# Redesigning a minibinder against bacterial ferredoxin

The target is a bacterial ferredoxin.

Target sequence: MTNMTHAHSHPDTCFTCAEACERCVTACLEMGDQDSKHHDLTLCIQLCRDCADICTLCGRLDARGSQFSKQFMQLCADVCEACATECEKHADHHAHCKACAEACRRCAEECRQMAN

Starting binder: SELEREIERLIEEFSRAVRRLLREMRREARRTGDEDAVARELARGLRRILRRYLRRIIRYERELYRER

All structures and binding outcomes here are predictions from computer models, not measurements.

## Round 1

Does Glu4Gln + Glu8Trp + Ala39Tyr give the target a stronger predicted partner than the starting binder, our first incumbent?

No, a weaker one, so the incumbent stays. On the binder's first helix, Glu4 rests against target Gln67, whereas Gln4 only grazes it. Trp8 lies against target Phe68 and Gln71 but lacks Glu8's backbone hydrogen bond with Gln71. On the second helix, Tyr39 meets target Lys89 instead of Leu43. The added aromatic bulk apparently fails to repay these losses.

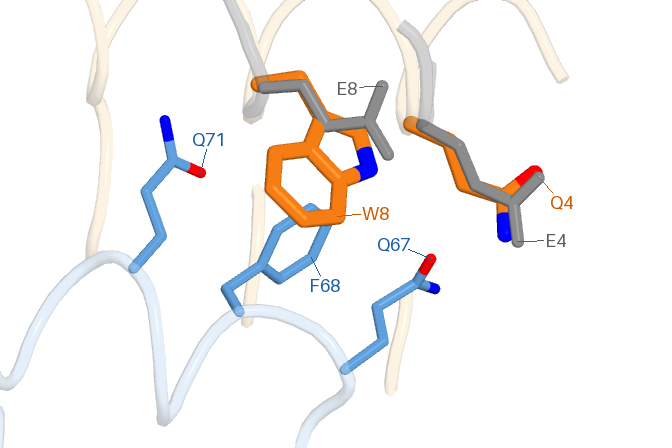
Glu8Trp and Glu4Gln by target Gln67, Phe68 and Gln71, with old side chains gray, new ones orange and target residues blue. Here and below, any dashes link polar atoms that lie close in one sampled model; the discussion ignores those that don't recur across predictions.

## Round 2

What does Ile7Val + Glu12Ser do to the computed strength of the complex?

Nothing notable, and neither swap is kept. Valine is a carbon shorter than isoleucine but still reaches the ring of target Phe68. Binder Ser12 forms a hydrogen bond with target Gln71, which Glu12 only brushes. An exposed hydrogen bond may add little because water offers the same interaction.

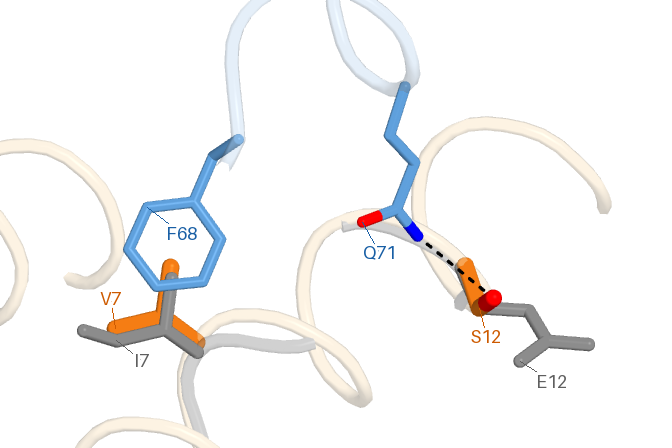
Ile7Val and Glu12Ser beside target Phe68 and Gln71.

## Round 3

Does Arg19Tyr + Ala43Asp strengthen the binder's modelled hold on the target?

No, predicted binding gets far weaker, and the binder has no reliable placement. In the incumbent, Arg19 makes a salt bridge with target Asp78, which neutral tyrosine cannot reproduce. Binder Ala43 nestles against target Leu43 and Gln46, where aspartate would bring charge to a partly greasy patch. Either change could be responsible.

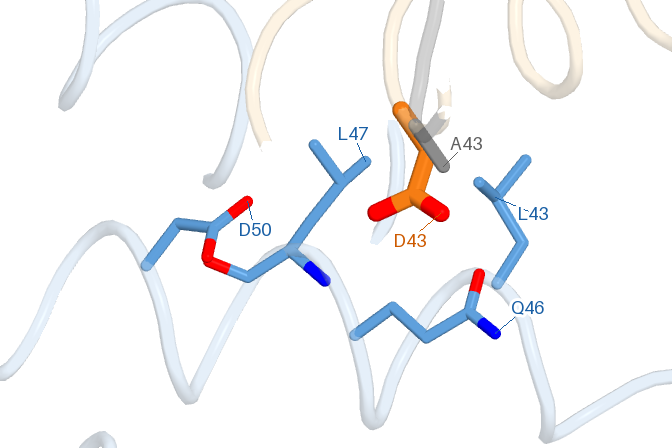
Ala43Asp among target Leu43, Gln46, Leu47 and Asp50.

## Round 4

Does Glu4Leu + Glu8Asp help or harm predicted binding?

It harms it badly, leaving the bound arrangement uncertain. The incumbent's Glu4 leans on target Gln67, while its Glu8 contacts Phe68 and Gln71. Leucine removes a polar group, and aspartate is shorter than glutamate and less favorable in a helix. Those old contacts do not readily explain so large a drop.

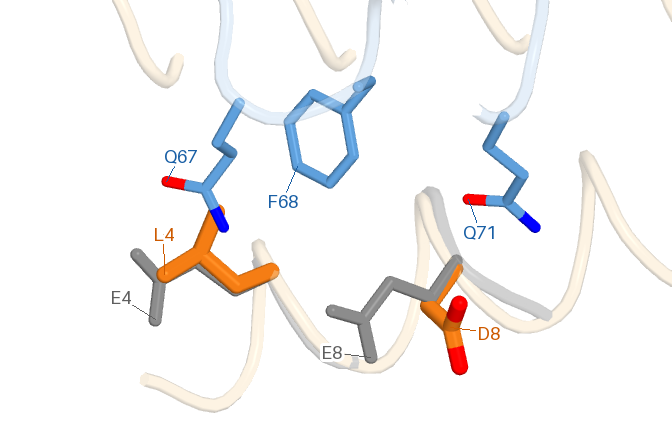
Glu8Asp and Glu4Leu, laid onto the earlier design's pose, near target Gln67, Phe68 and Gln71.

## Round 5

Would Glu12Arg + Leu54Asp be expected to make a stronger partner than the incumbent?

No, a much weaker one, with no trustworthy docking. Both original residues touch the target only lightly, Glu12 at Gln71 and Leu54 at Asp53, Leu57 and Phe72. Arg12 reverses a charge. Asp54 seems the likelier culprit, since it would put a negative charge beside both nonpolar side chains and another acid.

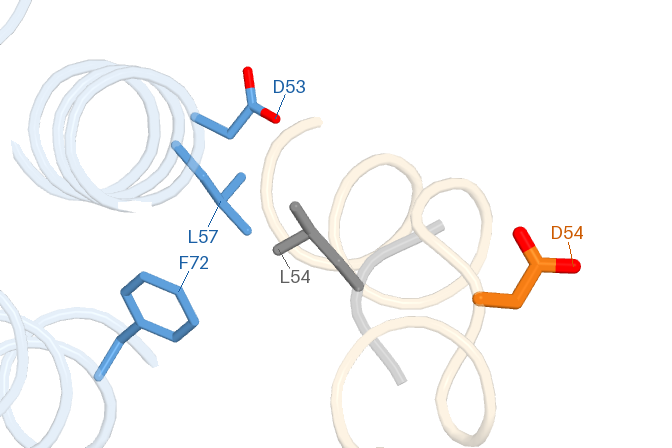
Leu54Asp, laid onto the earlier design's pose, near target Asp53, Leu57 and Phe72.

## Round 6

How does Ser15Ile + Ile58Leu affect the complex's predicted strength?

It weakens it greatly, and no dependable pose emerges. Binder Ser15 just reaches target Leu75, and branched isoleucine may be too large for that space. Binder Ile58 sits against target Leu57, where leucine would keep the greasy character but alter the shape. Crowding is plausible, though unconfirmed.

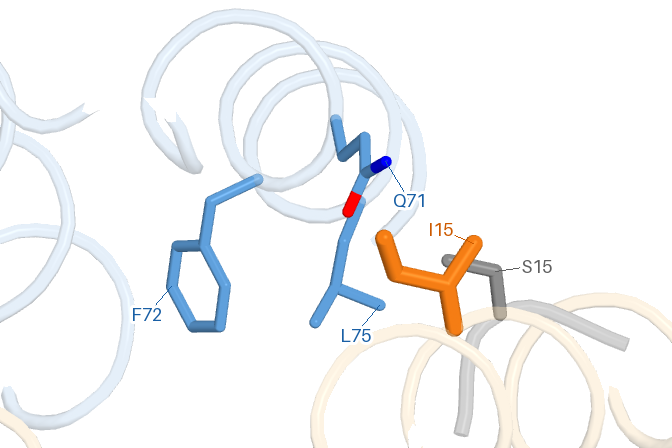
Ser15Ile beside target Gln71, Phe72 and Leu75.

## Round 7

Does the binder grip more firmly in the model with Glu8Ile + Val18Arg + Arg19Tyr?

No, its predicted grip is far weaker and its position unresolved. Ile8 replaces a polar residue beside target Gln71. Arg18 puts a long, charged side chain where valine meets target Leu75. Tyr19 again forfeits the salt bridge to target Asp78. Both variants containing Tyr19 fare very poorly, although neither tests it alone.

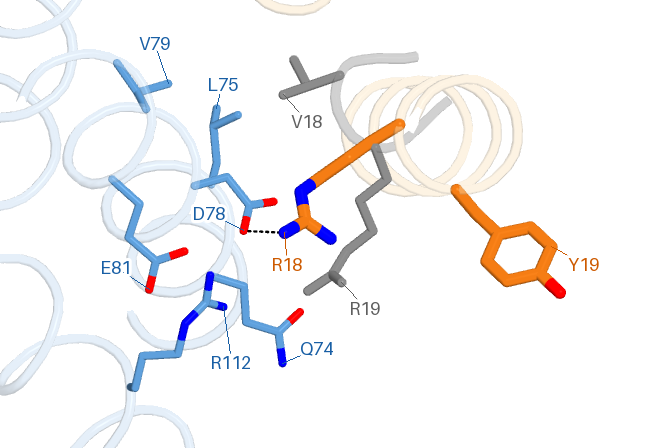
Val18Arg and Arg19Tyr with target Gln74, Leu75, Asp78, Val79, Glu81 and Arg112.

## Round 8

Is Glu8Ser + Arg19Lys a help or a harm to computed binding?

A help, and this variant becomes the incumbent. Binder Ser8 gives up contact with target Phe68 but keeps the backbone hydrogen bond with Gln71 and adds a side-chain one, which suits a small hydroxyl. Lys19 preserves the salt bridge to target Asp78. Elsewhere, binder Glu4 gains a hydrogen bond to target Gln67, and binder Arg40 engages target His39. The benefit may come from tighter polar pairing, but neither swap can claim it alone.

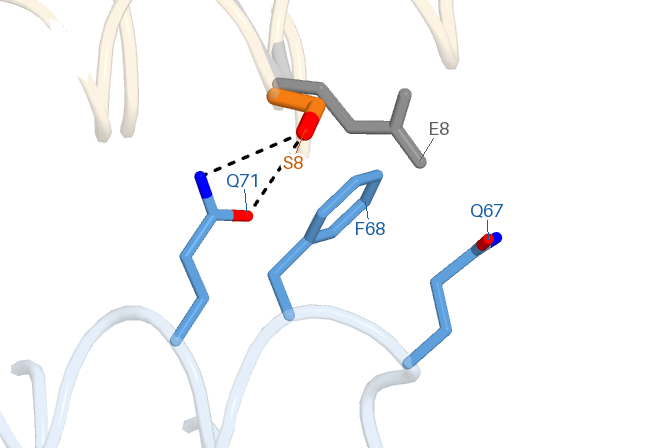
Glu8Ser beside target Gln67, Phe68 and Gln71.

## Round 9

Does the target get a stronger partner, by prediction, from Ile7Met + Tyr65Lys?

No, a weaker one. Binder Met7 still covers target Phe68. Near the end of the second helix, however, Tyr65 lies against target Arg64, and Lys65 finds no lasting contact. A positive lysine is probably a poor neighbor for arginine. Binder Arg40 also loses its hold on target His39.

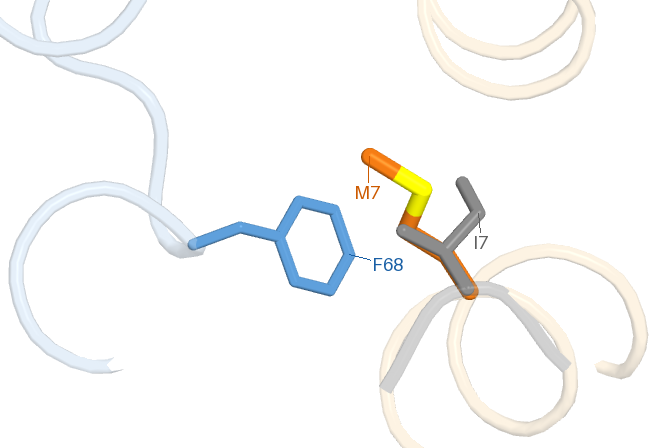
Ile7Met against target Phe68.

## Round 10

What happens to the modelled strength of the complex with Phe14Met + Asp36His?

It rises, and both swaps carry forward. Binder Met14 keeps phenylalanine's contact with target Leu75 but not with Ile54. His36, lightly touching target Leu43, removes an acid that sat close to target Asp40. Binder Leu54 now settles against target Phe72 and binder Arg47 pairs with target Asp50, while Arg40 releases target His39. Relieved repulsion and a more flexible core side chain could both contribute.

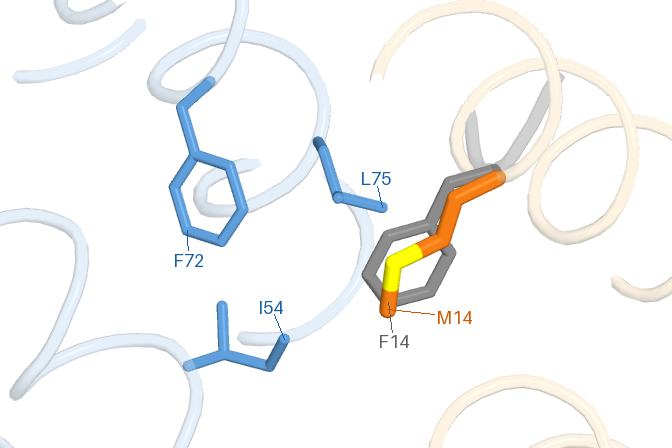
Phe14Met among target Ile54, Phe72 and Leu75.

## Round 11

Does Glu4Val + Leu50Tyr tighten the binder's predicted hold?

No, it loosens it greatly. Val4 stays against target Gln67 and Phe68 but cannot make glutamate's hydrogen bond to Gln67. Binder Tyr50 meets target Asp50 and Ile54, as leucine does. Meanwhile binder Ser8 loses its side-chain hydrogen bond to target Gln71, and binder Leu46 leaves target Val79. These losses suggest that the larger ring may wedge the surfaces apart.

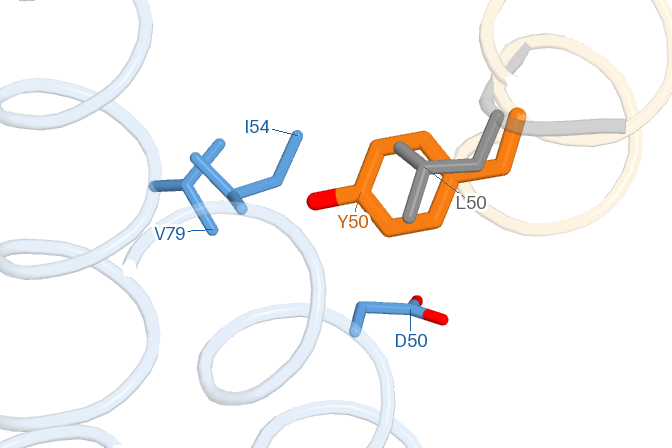
Leu50Tyr with target Asp50, Ile54 and Val79.

## Round 12

Is Ile7Val + Arg47Ser + Arg62Asp predicted to help or harm binding?

To help, and all three swaps join the incumbent. Binder Arg62 sits near the like charge of target Arg60, whereas Asp62 forms salt bridges with Arg60 and Arg64. Val7 maintains contact with target Phe68. Ser47 surrenders the salt bridge to target Asp50. Turning repulsion into attraction at position 62 is the most persuasive explanation, though that swap is not isolated.

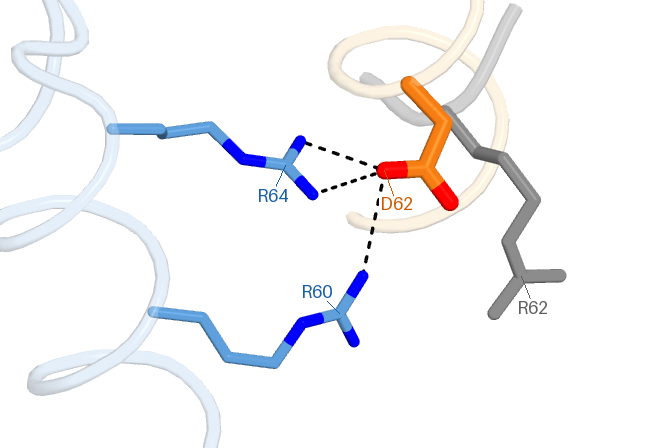
Arg62Asp beside target Arg60 and Arg64.

## Round 13

Compared with the incumbent, does Val7Phe + Met14Val yield a stronger computed partner?

No, a far weaker one. Binder Phe7 still meets target Phe68, and Val14 still meets target Leu75. Yet binder Leu54 loses target Phe72, and binder Leu46 loses target Asp50. New polar links, from binder Ser47 to target Asp50 and binder Glu61 to target Arg60, evidently do not compensate. Enlarging one core residue while shrinking another may disturb how the helices sit.

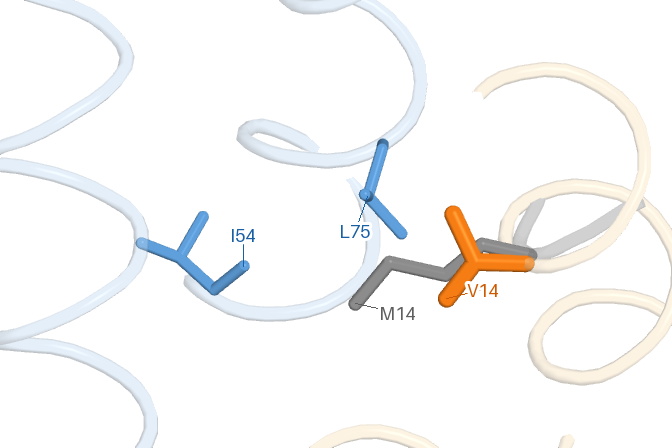
Met14Val near target Ile54 and Leu75.

## Round 14

What is the expected effect of Val7Thr + Leu42Glu + Tyr65Met on the complex's strength?

They weaken it. Each new residue keeps its neighbors on the target: Thr7 has Phe68, Glu42 skims Leu47 and Ala82, and Met65 has Arg64. But Thr7 and Glu42 bring polar groups to nonpolar surfaces, and Met65 offers arginine no aromatic face. Any of these might cost binding in the model, as might binder Leu46 slipping off target Asp50.

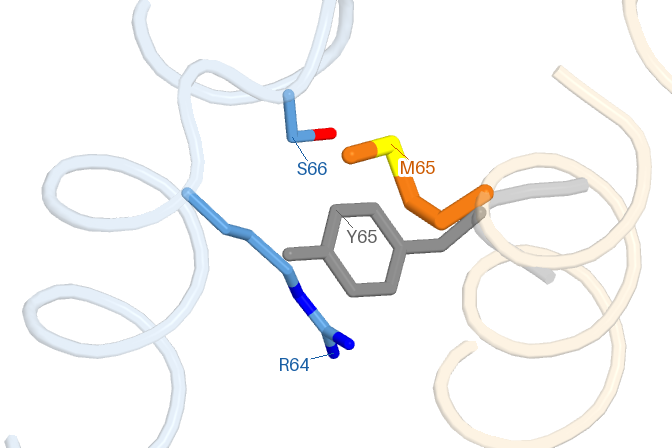
Tyr65Met near target Arg64 and Ser66.

## Round 15

Does Glu4Ala + Leu50Val strengthen the modelled hold on the target?

No, predicted binding stays roughly where it is, and the incumbent remains. Binder Ala4 drops the hydrogen bond to target Gln67. Binder Val50 keeps target Asp50 but loses Ile54, while binder Leu54 gains target Asp53. Glu4's hydrogen bond therefore looks dispensable, which points, tentatively, toward tyrosine's bulk as the trouble in round 11.

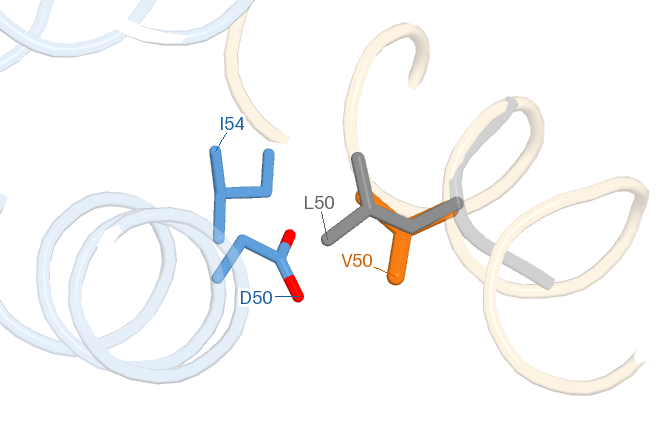
Leu50Val beside target Asp50 and Ile54.

## Round 16

Does Ile11Val + Arg40Ser aid or impair predicted binding?

Neither, really, so the swaps are not adopted. Binder Val11 retains target Gln71 and Phe72 but no longer reaches Phe68. Ser40 touches target Leu43 just as Arg40 does. Other binder residues also cover Phe68, which may explain why the trimming is tolerated.

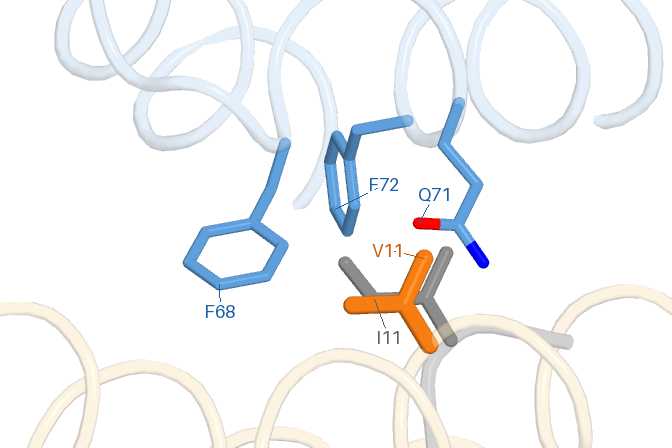
Ile11Val among target Phe68, Gln71 and Phe72.

## The resulting design

The best design comes from round 12 and carries Ile7Val + Glu8Ser + Phe14Met + Arg19Lys + Asp36His + Arg47Ser + Arg62Asp. It is predicted to bind far better than the starting binder, with a confidently modelled interface.

Final sequence: SELEREVSRLIEEMSRAVKRLLREMRREARRTGDEHAVARELARGLSRILRRYLRRIIRYEDELYRER

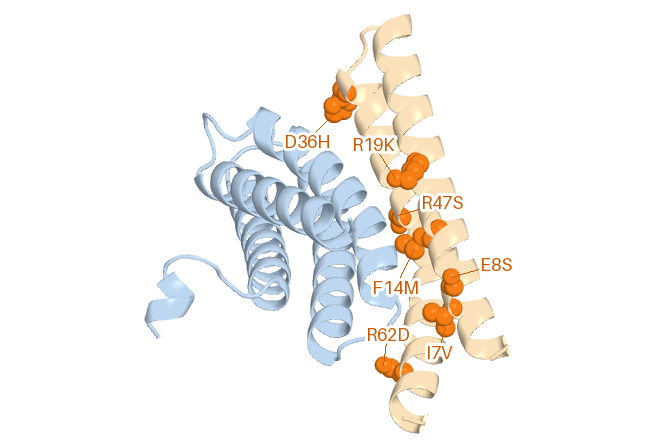
The whole final complex, with the target pale blue, the binder pale orange and side chains that differ from the start as orange spheres.

## What this target wants

The predictions favor a hydrophobic core of medium-sized side chains. Binder positions 7, 11 and 64 cover target Phe68, positions 14 and 18 cover Leu75, and positions 46, 50, 54 and 58 meet Val79, Ile54, Phe72 and Leu57. Valine appears tolerated at 7, 11 and 50, while the best design has methionine at 14.

Around that core, they favor complementary polar groups on the binder: serine at 8 for target Gln71, a positive residue at 19 for Asp78, and acids at 61 and 62 for the patch formed by Arg60 and Arg64. Tyrosine at 65 suits target Arg64, and histidine at 36 avoids placing an acid beside target Asp40.

They disfavor variants with added bulk at binder positions 7, 15 or 50, new charges at 18, 43 or 54, or no positive charge at 19. Because every round combines swaps, these preferences are inferences rather than proven effects of single residues.